# A nanobody against a Terriglobia cytochrome c domain protein

The binder covers a patch of helices and loops where arginines, lysines and aspartates lie among threonines and hydrophobic side chains. This surface belongs to the Cytochrome C Planctomycete-type domain-containing protein of a Terriglobia bacterium. All structures and outcomes here come from computer prediction, with nothing measured at the bench.

Target sequence: MRLALFLFAAPLFAKVNFVRDVKPILETYCVRCHGDERAMKHFRVDRKEWAMRRITPGNPDDSTLYLSAKTGFMPPGPEKIPPERLETLRRWIAEGARWPKNLQLRPAPR

Starting nanobody: DVQLVESGGGLVQPGGSLRLSCAYSGSGFRLLIVDWYRQAPGKERELVAGINVGRTNYADSTNYADSVKGRFTISRDSAKNTVYLQMNSLKPEDTAVYYCNAYVRRGTQLYEYWGQGTQVTVSS

In silico complex, binder last:
Amino acid sequence: MRLALFLFAAPLFAKVNFVRDVKPILETYCVRCHGDERAMKHFRVDRKEWAMRRITPGNPDDSTLYLSAKTGFMPPGPEKIPPERLETLRRWIAEGARWPKNLQLRPAPR
Amino acid sequence: DVQLVESGGGLVQPGGSLRLSCAYSGSGFRLLIVDWYRQAPGKERELVAGINVGRTNYADSTNYADSVKGRFTISRDSAKNTVYLQMNSLKPEDTAVYYCNAYVRRGTQLYEYWGQGTQVTVSS
Repeated sequence: MRLALFLFAAPLFAKVNFVRDVKPILETYCVRCHGDERAMKHFRVDRKEWAMRRITPGNPDDSTLYLSAKTGFMPPGPEKIPPERLETLRRWIAEGARWPKNLQLRPAPR
Repeated sequence: DVQLVESGGGLVQPGGSLRLSCAYSGSGFRLLIVDWYRQAPGKERELVAGINVGRTNYADSTNYADSVKGRFTISRDSAKNTVYLQMNSLKPEDTAVYYCNAYVRRGTQLYEYWGQGTQVTVSS
């Protein structure tokens, strides 16, 4: 008589890697206006301590960095963050928004 | 709609203390961020201190401009719907109009609000 074991295994997703996955997004869409040379709205995203002003780790829906990007409030103008990159940001925040110590971001080339 | 009302400004001598209050009111929103900004005559408005409101199981997080670290403390009393800025060891360069700023969420939408400001003057 075979005992049927009902295991509900959640799929195991690889964690979002900040350097590989998140840094390019922030450098492409955010840092030019929110970085060392320019800090629009008195907000910087080029360093961990500044970016954490707009991030609630574990809660993307309360993180104004993510919420403003998702709603299209930021970046201003017609170029918006693509949906797959928005999902990467959401997952990164949901996983705890890990950011390597002393890593400063720079604007991506246009 | 959301309203922010600042209070607690005034004239104080150098080395003195003041506590500013930002009372927020309204319904149907989730408070996300409250910031204190200041603007001195002829200068751009600058961030002084901010509080990111924690959700269940997360504490609020705070941040400060370098010029006020160790002298100013931001705090929140959710029962009174008020954010405070305790300002100690005041200096003449702290003279400015202080503004409360908030970000809130209603459903899926983000909104920004400003108070009308309160004057702080530090003069001997």

Numbering runs sequentially along each chain, without an antibody scheme. Each candidate alters the incumbent, the best design so far, and is compared with it. CDR1, CDR2 and CDR3 are the nanobody's binding loops.

## Leucine 110 to tyrosine

Changing leucine 110 to tyrosine in CDR3 is predicted to destabilize the complex. The leucine rests against target Thr64, whereas the candidate cannot be placed reliably. The larger, rigid ring may fit this spot poorly. Leucine stays.

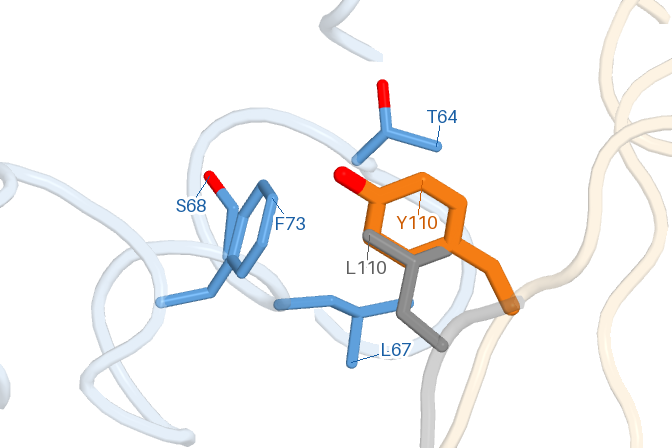
Leucine 110 (gray) to tyrosine (orange), with target Thr64, Leu67, Ser68 and Phe73 (blue). In every panel, a dashed line is a polar contact in that particular model; a bond that most other predictions lack is treated as absent in the text.

## Arginine 55 to glutamine

In CDR2, arginine 55 to glutamine is predicted to stabilize the complex. Arginine lies against target Asn59, while glutamine hydrogen-bonds to the target backbone at Met52 and Ile55 and touches Pro57. Its shorter, neutral amide seems well matched to this exposed main chain.

Elsewhere, binder Tyr37 gains a hydrogen bond to the backbone of target Lys41, binder Asn63 meets target Trp50, and binder Leu47 leaves target Arg53. This candidate becomes the incumbent.

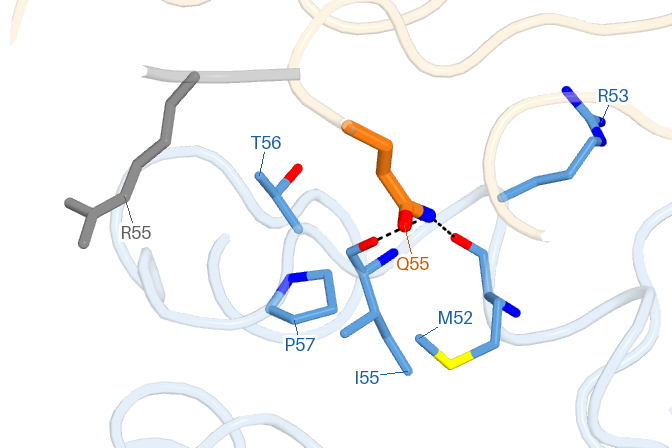
Arginine 55 to glutamine near target Met52, Ile55 and Pro57, with the old binder laid onto the new pose.

## Threonine 108 to glutamate

Threonine 108 to glutamate, in CDR3, leaves predicted stability about the same. A glancing contact with target Thr71 gives way to a salt bridge with target Lys70, while binder Tyr103 loses contact with target Arg54. The gain and loss may cancel, and the change is not kept.

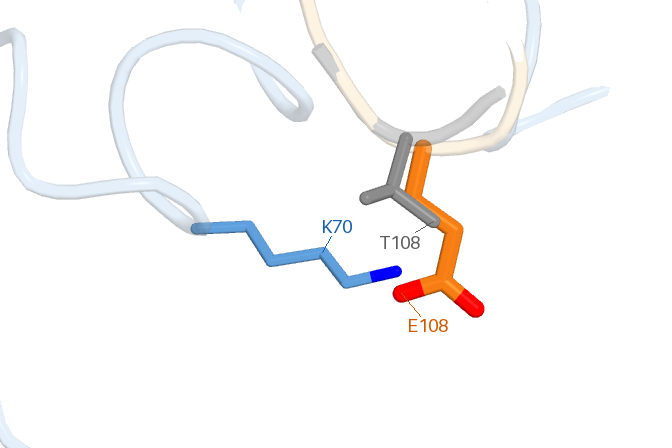
Threonine 108 to glutamate beside target Lys70.

## Glycine 50 to glutamate and arginine 105 to lysine

Together, glycine 50 to glutamate in CDR2 and arginine 105 to lysine in CDR3 are predicted to destabilize the complex severely. Gly50 only grazes target Arg53, but Arg105 pairs with target Asp62, hydrogen-bonds to the backbone of target Asp61 and lies against target Leu67. The candidate's binding position is uncertain. Lysine may fail to reproduce arginine's spread of hydrogen bonds, though either change could be responsible.

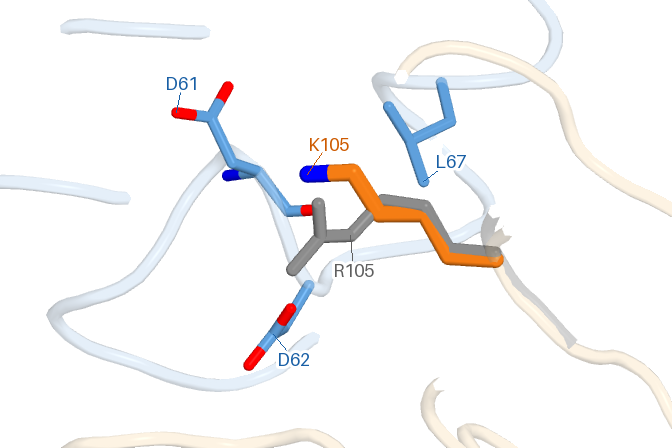
Arginine 105 to lysine, overlaid on the earlier pose, with target Asp61, Asp62 and Leu67.

## Leucine 32 to threonine

Changing CDR1 leucine 32 to threonine is predicted to destabilize the complex greatly. Leucine sits against target Asp62 and Thr64, and no dependable arrangement emerges with threonine. The shorter, more polar side chain probably cannot cover the same surface.

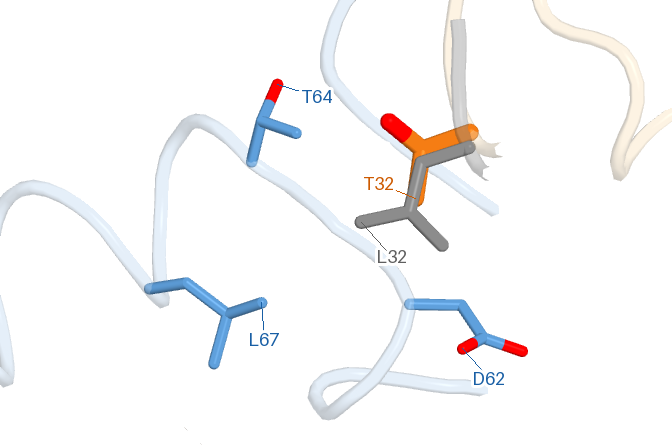
Leucine 32 to threonine, with target Asp62, Thr64 and Leu67.

## Aspartate 35 to arginine and asparagine 52 to leucine

This candidate combines aspartate 35 to arginine in CDR1 with asparagine 52 to leucine in CDR2, and is predicted to destabilize the complex sharply. Asp35 forms a salt bridge with target Arg53, while Asn52 hydrogen-bonds to target Thr56 and the target backbone at Arg53 and Ile55. The new pose is unreliable. Charge reversal and loss of the amide are both plausible causes.

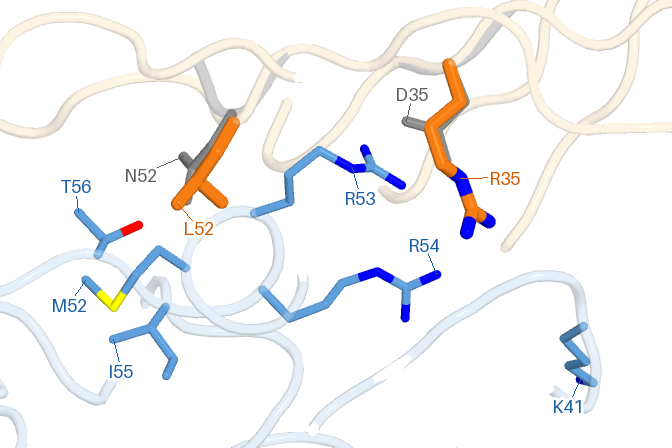
Aspartate 35 to arginine and asparagine 52 to leucine, overlaid on the earlier pose, with target Arg53, Arg54, Ile55 and Thr56.

## Glutamate 112 to glutamine

Glutamate 112 to glutamine in CDR3 is predicted to destabilize the complex. Glutamate merely brushes target Lys41, and glutamine makes no lasting contact, so the contacts explain little. Longer-range attraction to this basic surface may be lost.

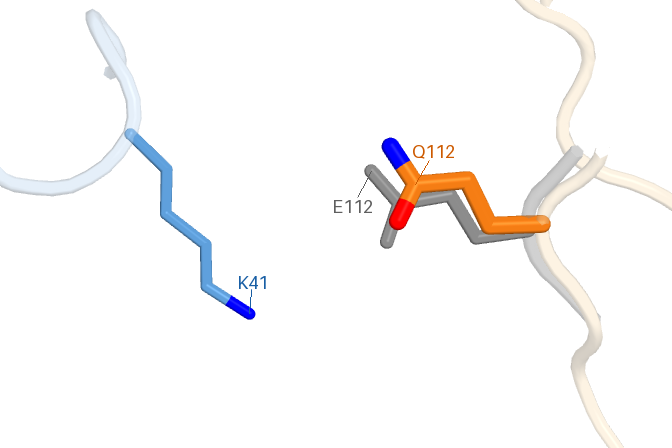
Glutamate 112 to glutamine near target Lys41.

## Leucine 32 to arginine and isoleucine 51 to glutamate

With leucine 32 to arginine in CDR1 and isoleucine 51 to glutamate in CDR2, a large destabilization is predicted. In the incumbent, Leu32 covers target Asp62 and Thr64, and Ile51 scarcely reaches target Arg53. The candidate finds no convincing placement. Both changes put charge in place of a hydrophobic side chain, and their effects cannot be separated.

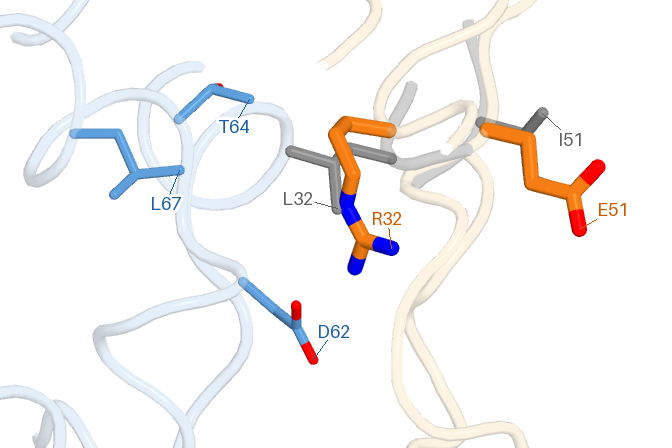
Leucine 32 to arginine and isoleucine 51 to glutamate, with target Asp62, Thr64 and Leu67.

## Glutamine 55 to phenylalanine and glutamate 112 to glutamine

Pairing glutamine 55 to phenylalanine with glutamate 112 to glutamine is predicted to destabilize the complex heavily. No trustworthy pose results. The change at 112 does less harm alone, which suggests that phenylalanine adds to the damage, perhaps because its ring cannot make glutamine's hydrogen bonds to the target backbone.

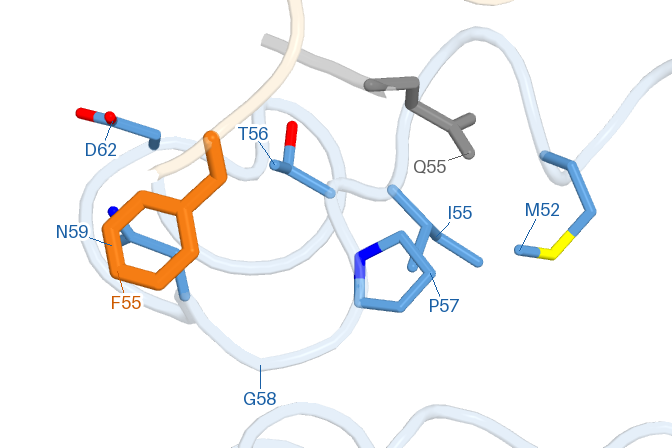
Glutamine 55 to phenylalanine, overlaid on the earlier pose, with target Met52, Ile55 and Pro57.

## Isoleucine 33 to glycine and tyrosine 103 to leucine

Isoleucine 33 to glycine in CDR1, with tyrosine 103 to leucine in CDR3, is predicted to destabilize the complex strongly. Glycine gives up isoleucine's contacts with target Arg54 and Thr64, and residue 103 moves from target Arg54 to Phe73. The nanobody shifts, bringing its Leu32, Asn52 and Gln55 onto target Arg54 but breaking contacts that include its Asp35 salt bridge. Neither change can be blamed alone.

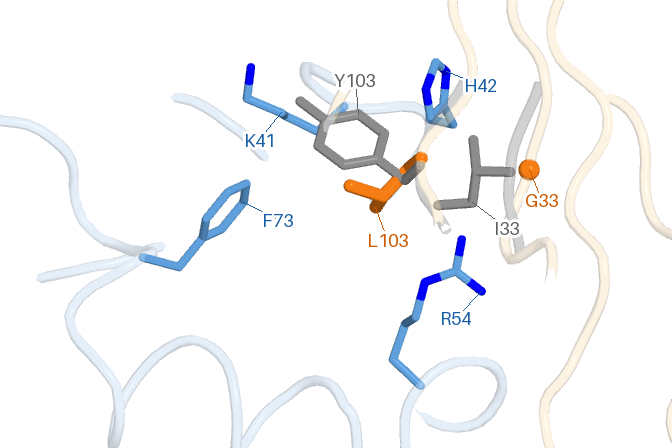
Isoleucine 33 to glycine and tyrosine 103 to leucine near target Arg54 and Phe73, with the old binder laid onto the new pose.

## Tyrosine 103 to tryptophan

Changing tyrosine 103 to tryptophan is predicted to be roughly neutral. The larger ring trades contact with target Arg54 for target Phe73, apparently an even exchange. Tyrosine stays.

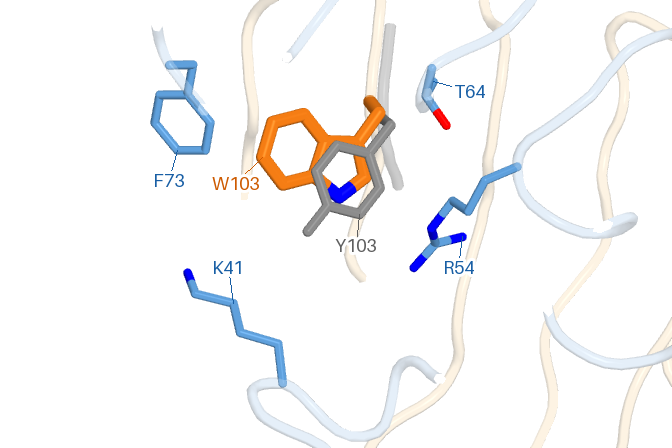
Tyrosine 103 to tryptophan, with target Arg54, Thr64 and Phe73.

## Aspartate 35 to arginine

On its own, aspartate 35 to arginine is predicted to destabilize the complex severely. A positive charge replaces the acidic partner of target Arg53, and the binder can no longer be placed with confidence. This change does not need the accompanying leucine at 52 to be damaging.

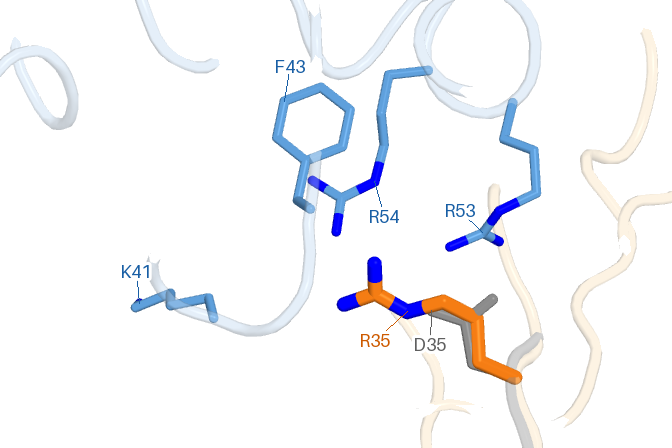
Aspartate 35 to arginine, overlaid on the earlier pose, with target Lys41, Arg53 and Arg54.

## Aspartate 35 to isoleucine

For aspartate 35 to isoleucine, the prediction is again a large destabilization. Isoleucine cannot form the salt bridge to target Arg53, and the pose is uncertain. Since neutral and positive replacements both fare badly, losing the carboxylate is a likelier explanation than repulsion alone.

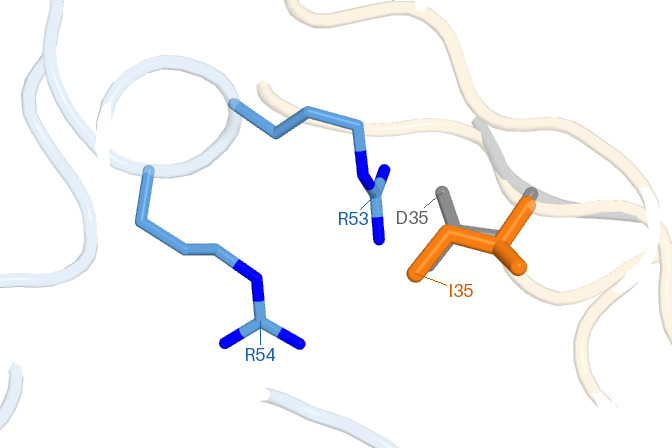
Aspartate 35 to isoleucine, overlaid on the earlier pose, with target Arg53 and Arg54.

## Isoleucine 33 to asparagine

Isoleucine 33 to asparagine is predicted to stabilize the complex. Isoleucine simply rests on target Arg54 and Thr64, whereas asparagine hydrogen-bonds to both and to the backbone of target Arg53. An amide appears to satisfy polar groups that a hydrocarbon can only cover. Binder Leu47 also regains target Arg53, and binder Tyr103 reaches target Thr64. The new incumbent carries Asn33 and Gln55.

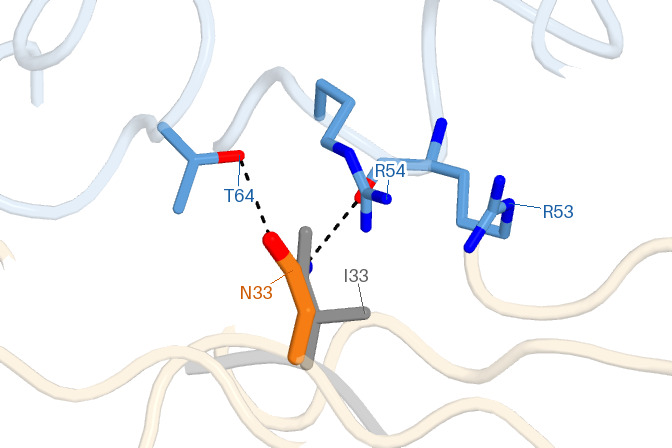
Isoleucine 33 to asparagine, with target Arg53, Arg54 and Thr64.

## Asparagine 33 to alanine

Changing asparagine 33 to alanine is predicted to destabilize the complex greatly. A methyl group cannot make the amide's hydrogen bonds, and no reliable pose remains. This supports the inference that those bonds matter, although lost bulk may contribute.

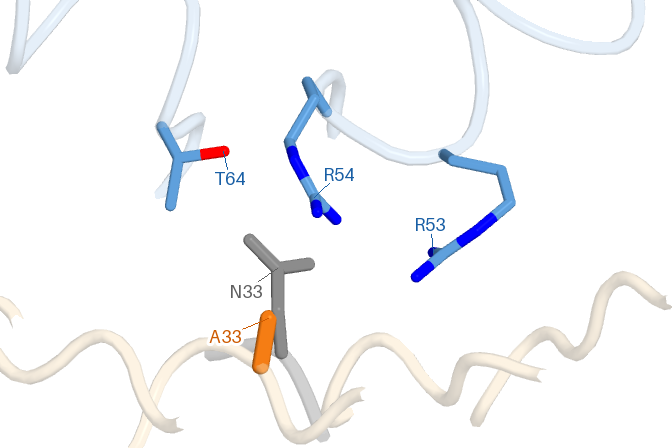
Asparagine 33 to alanine, with target Arg53, Arg54 and Thr64.

## Glycine 50 to valine and glycine 54 to arginine

In CDR2, glycine 50 to valine and glycine 54 to arginine are together predicted to stabilize the complex. The glycines hardly reach target Arg53 and Thr56, respectively. Valine now nestles against target Phe43, Trp50 and Arg53, and the new arginine lies along target Thr56 and Asp62. Both plausibly fill empty space, so the credit belongs to the pair.

Binder Leu47 moves from target Arg53 to Phe43, and the backbones of binder Ala59 and Asp60 gain hydrogen bonds to target Arg53. Binder Asp35 switches its salt bridge to target Arg54, while binder Asn52 loses a bond to the backbone of target Met52. Both changes enter the incumbent.

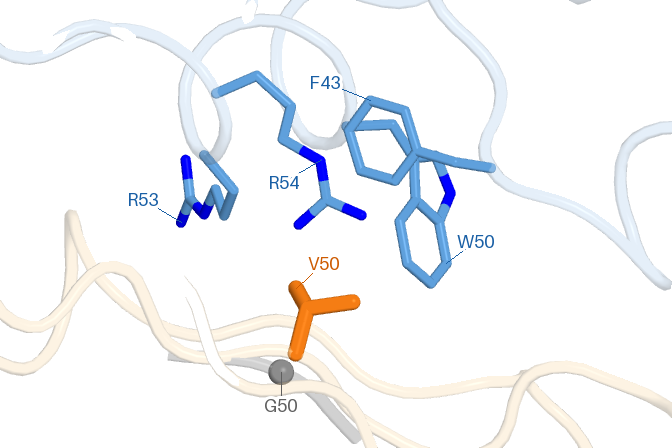
Glycine 50 to valine, with target Phe43, Trp50, Arg53 and Arg54.

## Tyrosine 103 to lysine

Tyrosine 103 to lysine makes little difference to predicted stability. Lysine keeps the contact with target Thr64 but puts a positive charge near target Arg54, where the ring rests in the incumbent. Binder Asn33 gains packing against target Thr64, and binder Asn63 loses it against target Arg53. The contacts do not clearly explain why the like charge is tolerated. The incumbent stands.

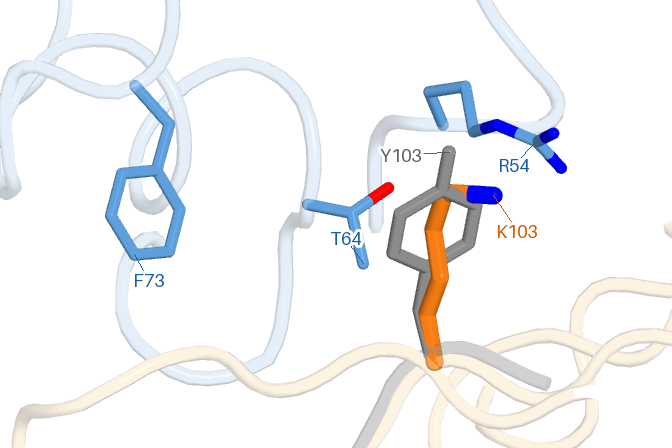
Tyrosine 103 to lysine, with target Arg54, Thr64 and Phe73.

## The resulting design and the target's preferences

The best design carries isoleucine 33 to asparagine, glycine 50 to valine, glycine 54 to arginine and arginine 55 to glutamine. Its complex is predicted to be far more stable than the starting one, with a confidently modelled interface.

Final nanobody: DVQLVESGGGLVQPGGSLRLSCAYSGSGFRLLNVDWYRQAPGKERELVAVINVRQTNYADSTNYADSVKGRFTISRDSAKNTVYLQMNSLKPEDTAVYYCNAYVRRGTQLYEYWGQGTQVTVSS

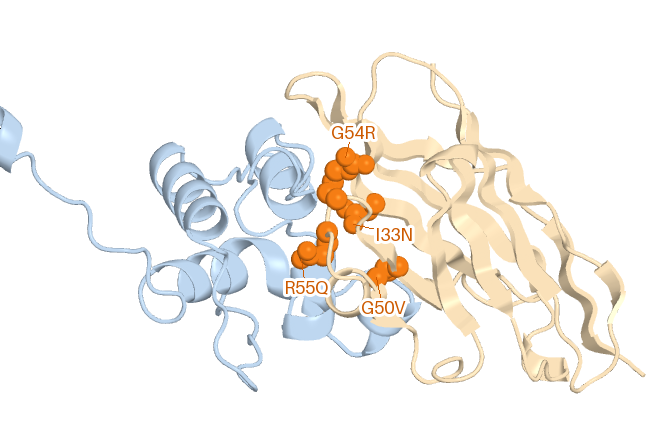
The whole final complex, with the target pale blue, the binder pale orange and the changed side chains as orange spheres.

The predictions favor a binder that meets the target's Arg53 to Thr56 stretch with polar partners: amides at binder positions 33 and 52 and a carboxylate at 35. Glutamine is favored over arginine at 55, although its contacts do not persist in the final model. Binder Val50, facing the target's aromatic rings, is favored jointly with binder Arg54. Around target Asp62 and the adjacent helix, binder Arg30 and Arg105 supply salt bridges, and binder Leu32 and Leu110 supply aliphatic packing. Some of these roles, including those of Arg30, Asn52 and Arg105, rest on contacts without an isolating change.

Binder position 103 tolerates tryptophan or lysine, and an added salt bridge at 108 brings no predicted gain. The predictions argue against removing the negative charge at 35 or 112, shrinking 33 to alanine, or exchanging the leucines for threonine at 32 or tyrosine at 110.